# Side-chain substitutions in a minibinder against a PDZ protein

The target was a PDZ domain-containing protein from Rhabditida, possibly a single domain of it.

Target sequence: MGDKNGGAPTMDIEIPMEEGEPLGATPNDKLIITKVQGGTIAEGKLRIGDQIIKVNGQSISDQTSFFKALRYAPPLARLTIIRWVLT

Starting 90-residue binder: SMEEAALRYLREITLAVIEAWKKGEADMEDVLELVRTVIEVAEKFPLLRELREVAEEILARILRVPEDDDEGMRRVLDEFEEFVRRLRGR

Backbone model:
């Protein structure tokens, strides 16, 4: 998707994370965030509509590979995401 | 183009959040945040004016659904979903 790479806004979000700590954000099968739970490490960092494309530099495309990458991310999950709405 | 990419994104997130709501995996606040996001992104692109206007109308309708009226909420979201699915059709 060449146009998306030239037009889709990407950014890195760093989330300090302990082993076994739940992220608190729910991705769907395309890794689009559909819910962010209050009181979790994702709150204030991830938003509904963010689409996750990398974890610590590793490209991912499904929930299995995403959660596997998160398991090995502690102490820091650096998520590369597509976000169209800026604060 | 940026407009085509934005439209594809807005279609995808709308469908994703509506499906999550229907499964009980997202709540009313998540849907409201989605619709507000759709409005904000669509505002940036003149070609997405119709989507912005429909999303504003959907937001107003959602806010008028009684708290305990899941069927009323579902009707509004079904209409929004149908609209969003047609955005690629010509």
């Amino acid at each position: 998707m060449g146009d998306k790479n030239g037009g889709a806004p990407t950014m890195d979000i760093e989330i300090p994370m302990e082993e076994g700590e739940p992220l608190g954000a729910t991705p769907n099968d395309k890794l689009i965030i559909t819910k962010v739970q209050g009181g979790t490490i994702a709150e204030g960092k991830l938003r509904i509509g963010d689409q996750i494309i990398k974890v610590n530099g590793q490209s991912i495309s499904d929930q299995t590979s995403f959660f596997k990458a998160l398991r090995y991310a502690p102490p820091l999950a650096r998520l590369t995401i597509i976000r169209w709405v800026l604060t | 183009s940026m407009e085509e990419a934005a439209l594809r994104y807005l279609r995808e997130i709308t469908l994703a959040v509506i499906e999550a709501w229907k499964k009980g995996e997202a709540d009313m606040e998540d849907v409201l945040e989605l619709v507000r996001t759709v409005i904000e992104v669509a505002e940036k692109f003149p070609l997405l004016r119709e989507l912005r206007e429909v999303a504003e109308e959907i937001l107003a309708r959602i806010l008028r659904v009684p708290e305990d009226d899941d069927e009323g909420m579902r009707r509004v979201l079904d209409e929004f979903e149908e609209f969003v699915r047609r955005l690629r059709g010509r």

The site combined target strands, bearing Ile32, Thr34, Lys35 and Gly49, with loops bearing Arg47, Ile48 and Trp84. The binder approached with its first two helices and adjoining loops. All structures and effects on binding described here were computed, not measured. Each variant was built from, and compared with, the best design so far, called the reference.

## 1. Asp27→Glu

Binder Asp27, in the loop between the helices, formed a salt bridge with target Lys35. Predicted binding was essentially unaffected by lengthening it. Glu27 kept the bridge, while binder Asp30 lost its own and binder Lys44 gained a hydrogen bond to the target Leu86 backbone, changes that may have cancelled out.

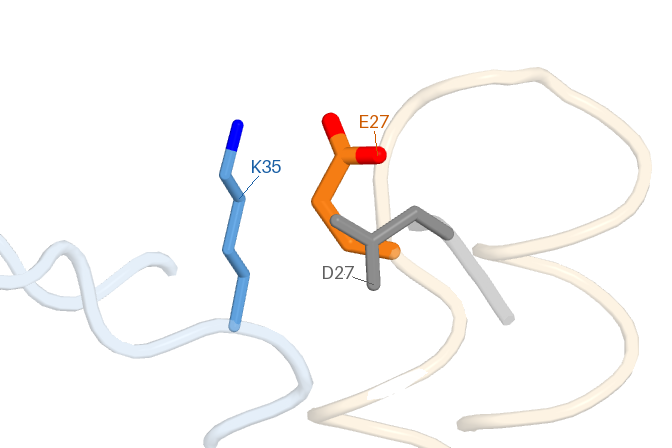
Asp27→Glu beside target Lys35, with the old side chain gray, the new one orange and target residues blue. Each close-up shows one of several predicted models, with close polar atoms joined by dashes; the text goes by what most predictions agree on, which may be fewer bonds.

## 2. Glu12→Lys/Asp30→Phe/Glu43→Arg

Binder Glu12 paired with target Lys30, Asp30 met target Lys35 and Ile48, and Glu43 had no stable partner. This variant probably bound far more loosely than the reference. It could not be placed reliably, perhaps because three acids had been removed from a binder facing a basic site.

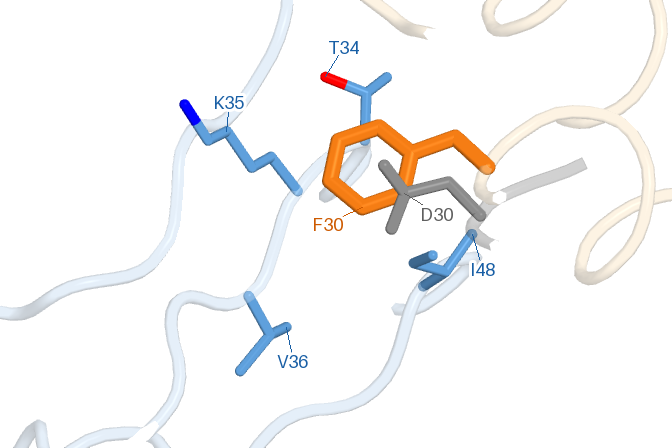
Asp30→Phe with target Thr34, Lys35, Val36 and Ile48.

## 3. Tyr9→Lys/Glu12→Lys/Thr37→Ile

In helix 1, Tyr9 hydrogen-bonded to the target Gly49 backbone and lay against target Trp84, while Glu12 paired with target Lys30. Thr37, in helix 2, grazed target Ile48 and Val85. The combination was predicted to be favorable and became the reference.

Lys9 kept the backbone bond and tryptophan contact, Lys12 rested on target Ile32, and Ile37 met target Arg47 and Ile48. Binder Glu33 gained a salt bridge to that arginine, and binder Leu34 replaced Asp30 against target Ile48. Better nonpolar packing may have helped, although no substitution was isolated.

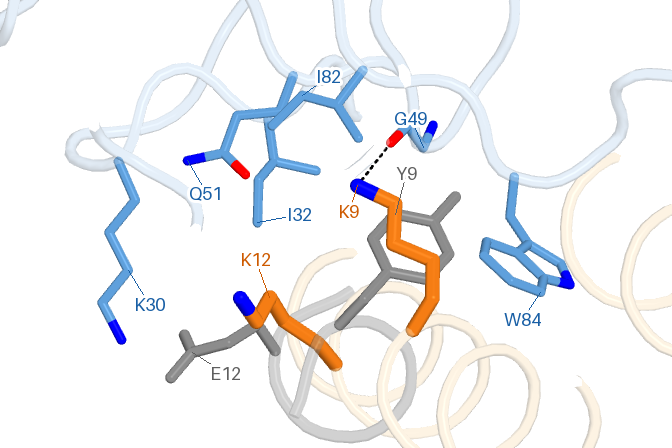
Tyr9→Lys/Glu12→Lys with target Lys30, Ile32, Gly49 and Trp84.

## 4. Glu40→Asp

In the new reference, Glu40 of helix 2 formed a salt bridge with target Arg47. With this acid shortened, binding was expected to be poorer. Asp40 made no lasting contact, and binder Glu33 also lost its bridge, suggesting that charge was of little use without reach.

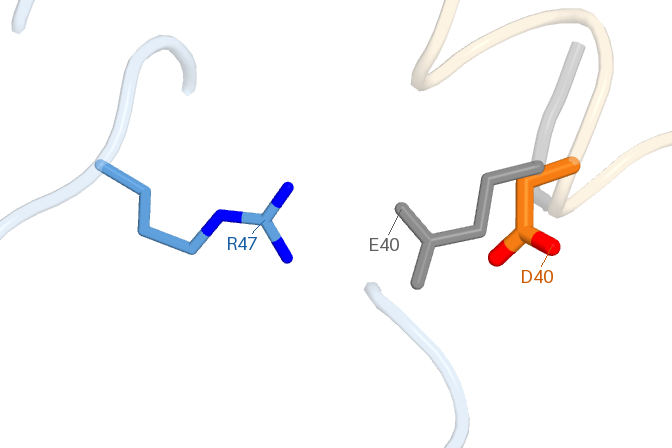
Glu40→Asp beside target Arg47.

## 5. Asp30→Ala

Asp30, in helix 2, paired with target Lys35 and hydrogen-bonded to the target Val36 backbone. Predicted affinity after truncation to alanine was greatly reduced. No dependable bound structure emerged. A methyl group can make neither polar interaction, so the carboxylate probably anchored this end of the helix.

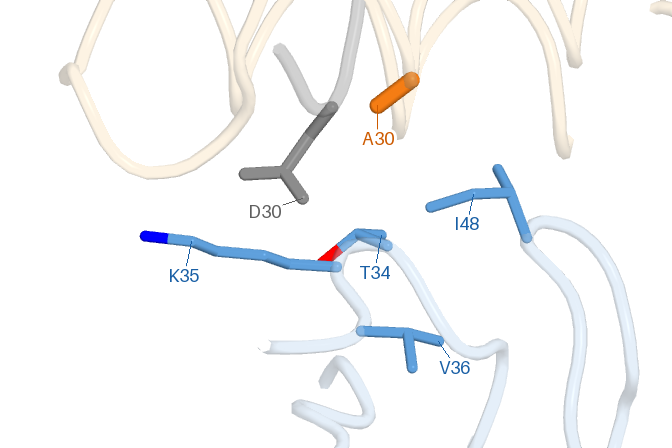
Asp30→Ala with target Thr34, Lys35, Val36 and Ile48.

## 6. Glu33→Asp

Binder Glu33 bridged to target Arg47 and leaned on target Ile48. Modelled binding was diminished by the substitution. Asp33 lost the bridge and only brushed the isoleucine, so the extra methylene of glutamate apparently supplied both reach and packing.

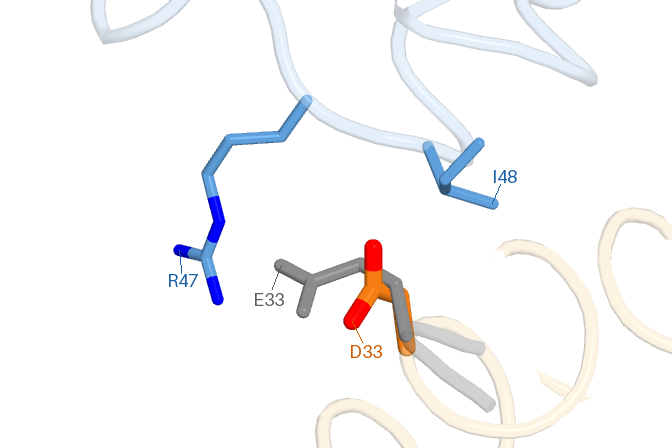
Glu33→Asp with target Arg47 and Ile48.

## 7. Met2→Ile/Asp27→Asn/Glu33→Met

Binder Met2 had no persistent contact, whereas Asp27 and Glu33 paired with target Lys35 and Arg47, respectively. The predicted association was far looser than that of the reference. The binder's placement was uncertain. Neutralizing both acids was a plausible cause, but their effects could not be separated from that of Ile2.

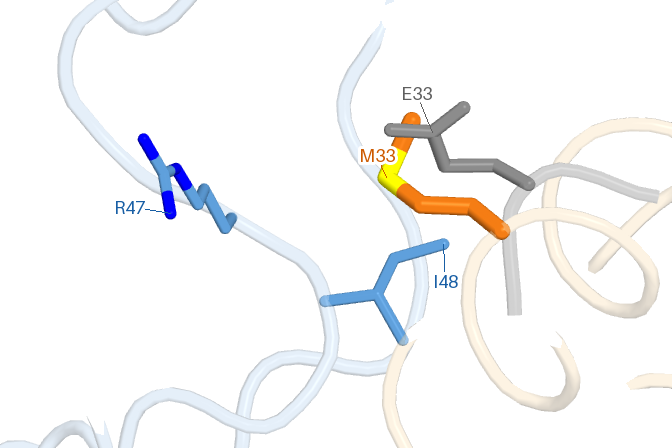
Glu33→Met with target Arg47 and Ile48.

## 8. Asp30→Ser/Leu34→Lys

Binder Asp30 held target Lys35 and Val36, and Leu34, one turn along, touched target Ile48. The pair of substitutions was computed to be strongly unfavorable. No trustworthy complex resulted. Serine removed a negative charge and lysine put a positive one at a nonpolar contact; either could have been responsible.

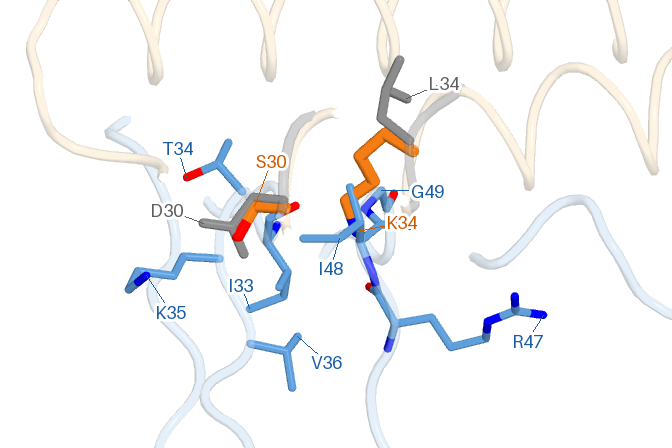
Asp30→Ser/Leu34→Lys laid onto the reference pose, with target Lys35, Val36, Arg47 and Ile48.

## 9. Met2→Phe

Met2, at the start of helix 1, had no steady partner on the target. With phenylalanine there, binding was expected to be poorer. The ring found no partner either, so the contacts did not explain the loss.

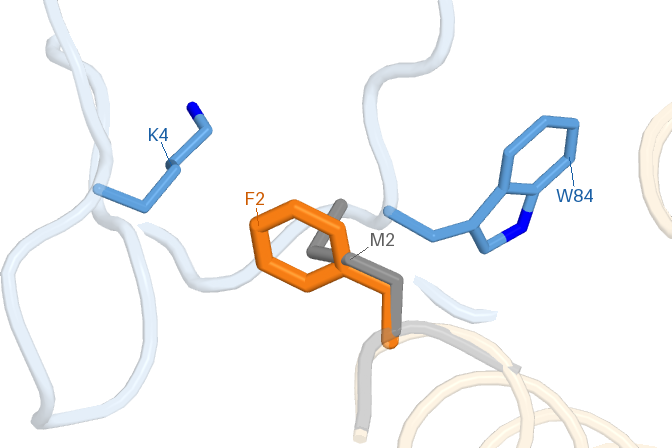
Met2→Phe with target Lys4 and Trp84.

## 10. Ala6→Val/Asp30→Phe/Lys44→Glu

Binder Ala6 lacked a stable contact, Asp30 engaged target Lys35 and Val36, and Lys44 skimmed target Val85 and Thr87. Computed affinity after these substitutions was sharply reduced. The binder had no well-defined position, as in the earlier variants lacking Asp30, making loss of that acid the likeliest cause.

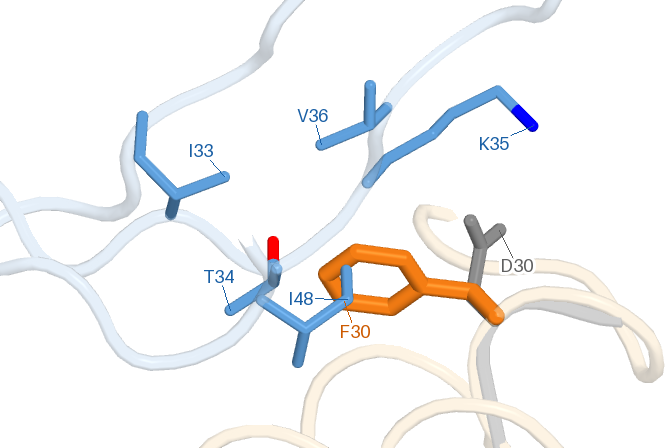
Asp30→Phe laid onto the reference pose, with target Thr34, Lys35, Val36 and Ile48.

## 11. Ala26→Ser/Lys44→Gln

Ala26, in the binder's loop, lightly touched target Thr34, and Lys44 in helix 2 grazed target Val85 and Thr87. Predicted binding was enhanced, and both substitutions were carried forward. Ser26 hydrogen-bonded to the target Thr34 backbone, while Gln44 only brushed target Leu86 and Thr87. The hydroxyl may have secured the loop, though removing a positive charge could also have helped.

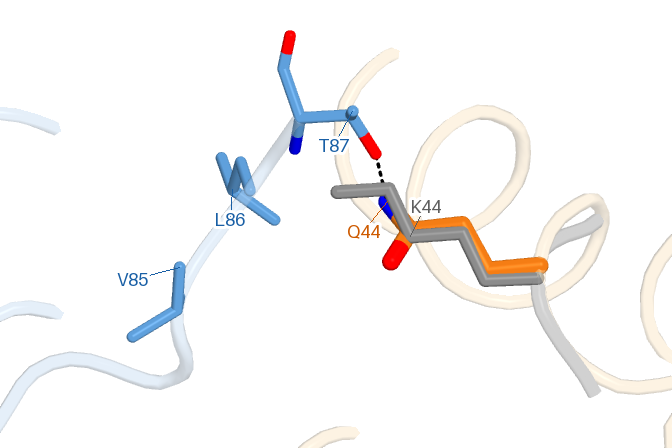
Lys44→Gln with target Val85, Leu86 and Thr87.

## 12. Met2→Phe/Glu33→Asn

Binder Met2 now grazed target Trp84, and Glu33 still engaged target Arg47 and Ile48. The variant was predicted to bind more loosely than the reference. Phe2 remained marginal, while Asn33 lost the salt bridge and most of the packing. Both may have contributed, since Phe2 and a shorter residue 33 had each been unfavorable alone.

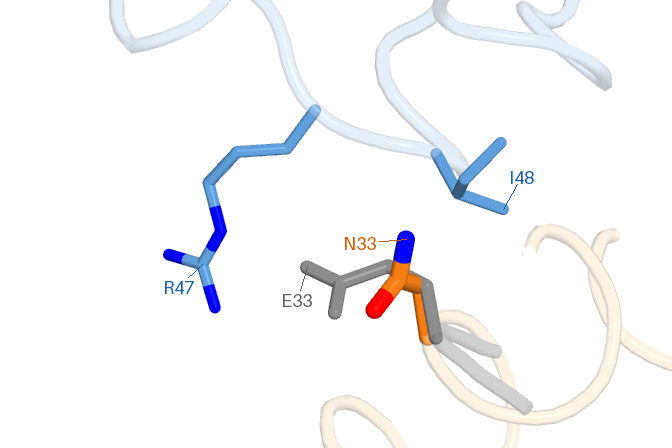
Glu33→Asn with target Arg47 and Ile48.

## 13. Lys9→Tyr

Binder Lys9 hydrogen-bonded to the target Gly49 backbone. Restoring tyrosine had no clear predicted effect, and the reference stood. Tyr9 kept the bond and lay against target Ile82 and Trp84, while binder Arg8 and Lys12 gained hydrogen bonds. Losing the links from binder Asp30 to target Val36 and from binder Glu33 to target Arg47 may have offset these gains.

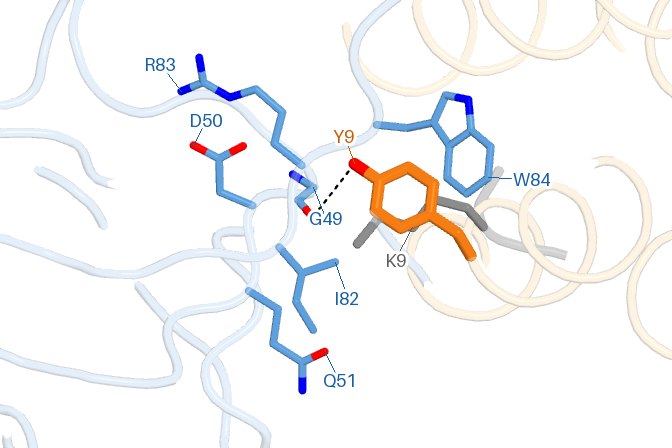
Lys9→Tyr with target Gly49, Gln51, Ile82 and Trp84.

## 14. Lys9→Gln

The same lysine, bonded to target Gly49, was next replaced by a neutral amide. With glutamine in place, binding was expected to be better, and this variant became the reference.

Gln9 hydrogen-bonded to target Gln51 and nestled against target Ile82 and Trp84. Binder Ile13 reached target Ile32, and binder Glu40 reached target Leu86. The amide's fit apparently outweighed the loss of polar links to target Val36 and Arg47, and of the contact between binder Ile37 and target Ile48.

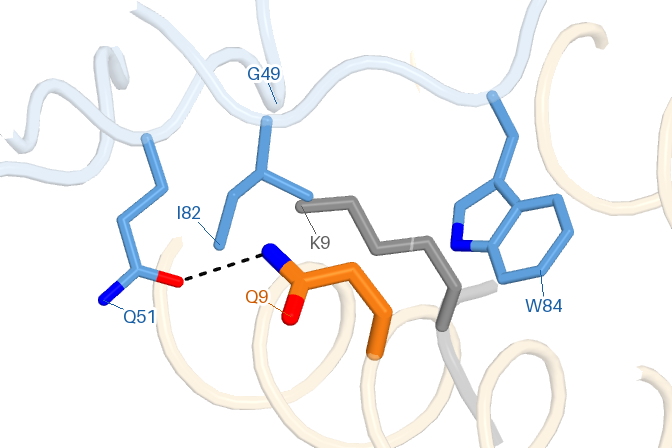
Lys9→Gln with target Gly49, Gln51, Ile82 and Trp84.

## 15. Val41→Trp

Val41, in helix 2, rested on target Trp84. Predicted affinity after its enlargement was reduced. Trp41 touched target Arg83 as well as Trp84, but binder Gln9 lost contact with the latter, suggesting that the bulky ring disturbed the surrounding packing.

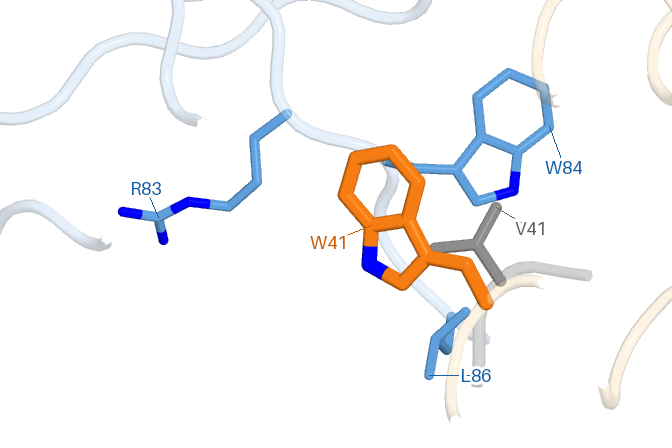
Val41→Trp with target Arg83, Trp84 and Leu86.

## 16. Lys12→Tyr/Ala16→Asn/Phe45→Ile

Binder Lys12 and Ala16 lay against target Ile32, and Phe45, in the loop after helix 2, against target Trp84. Modelled binding was diminished by the combination. Tyr12 and Asn16 retained the isoleucine contact, Asn16 bonded to target Asn28, and binder Glu40 regained its salt bridge. Ile45, however, met target Leu86 instead of Trp84. That shift may have outweighed the gains, although it was not tested alone.

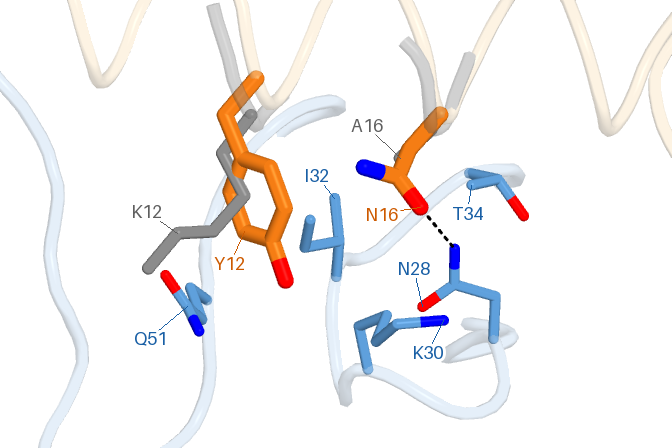
Lys12→Tyr/Ala16→Asn with target Asn28, Lys30, Ile32, Thr34 and Gln51.

## 17. Arg8→Phe

Arg8, in helix 1, made only glancing contact with target Gly6. In predicted binding, the variant was about level with the reference, which was retained. Phe8 had no stable partner, and although binder Lys12 gained a hydrogen bond to target Gln51, position 8 appeared peripheral.

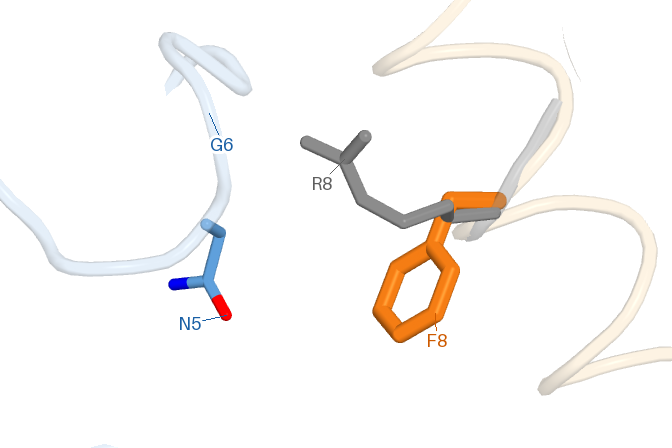
Arg8→Phe with target Asn5 and Gly6.

## 18. Phe45→Glu

The ring of binder Phe45 rested against target Trp84. Exchanging it for an acid was predicted to be unfavorable. Glu45 scarcely reached target Trp84 and Leu86, and binder Gln9 also lost the tryptophan. Together with variant 16, this suggested a preference for aromatic packing here.

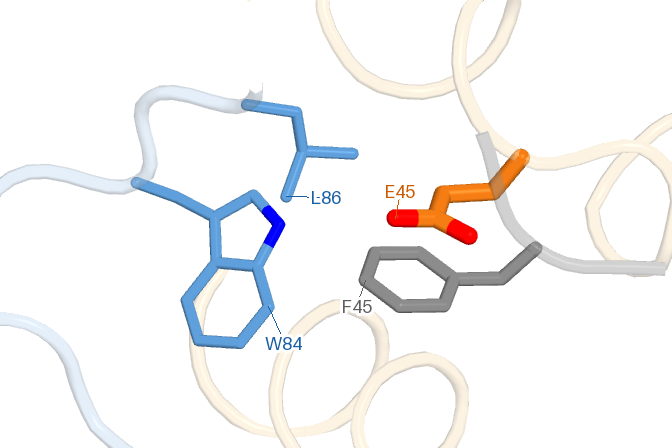
Phe45→Glu with target Trp84 and Leu86.

## What the predictions favored

The best design was variant 14, carrying Tyr9→Gln/Glu12→Lys/Ala26→Ser/Thr37→Ile/Lys44→Gln. Its interface was modelled with confidence, and its predicted binding was far better than that of the starting design.

Final sequence: SMEEAALRQLRKITLAVIEAWKKGESDMEDVLELVRIVIEVAEQFPLLRELREVAEEILARILRVPEDDDEGMRRVLDEFEEFVRRLRGR

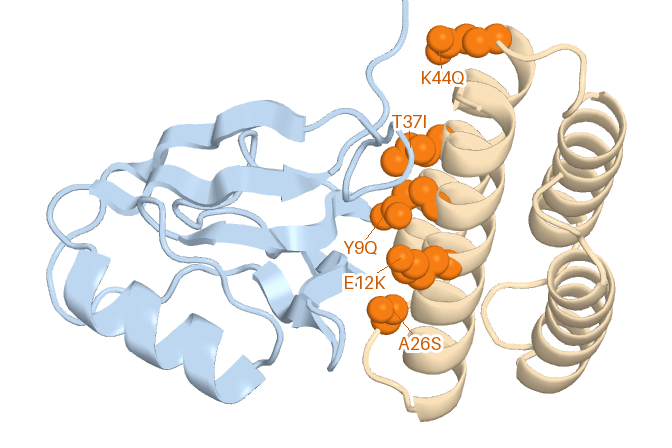
The final complex, with the target pale blue, the binder pale orange and side chains that differ from the start as orange spheres.

Near target Lys35 and Arg47, the predictions favored acidic binder residues, above all Asp30, whose replacement always accompanied a large loss. Position 27 accepted either acid, whereas positions 33 and 40 preferred glutamate to aspartate, even though their salt bridges were absent from the final model.

Around target Trp84, they favored binder Gln9 over lysine or tyrosine, a compact Val41 and an aromatic Phe45. Binder Ile13, Ala16, Val17 and Ala20 supplied nonpolar cover for target Ile32 and Thr34. Binder Lys12, Ser26, Ile37 and Gln44 were supported only as parts of combinations. The changes to avoid were removing Asp30, shortening the interfacial glutamates, placing large rings at positions 2 or 41, and giving up the ring at position 45.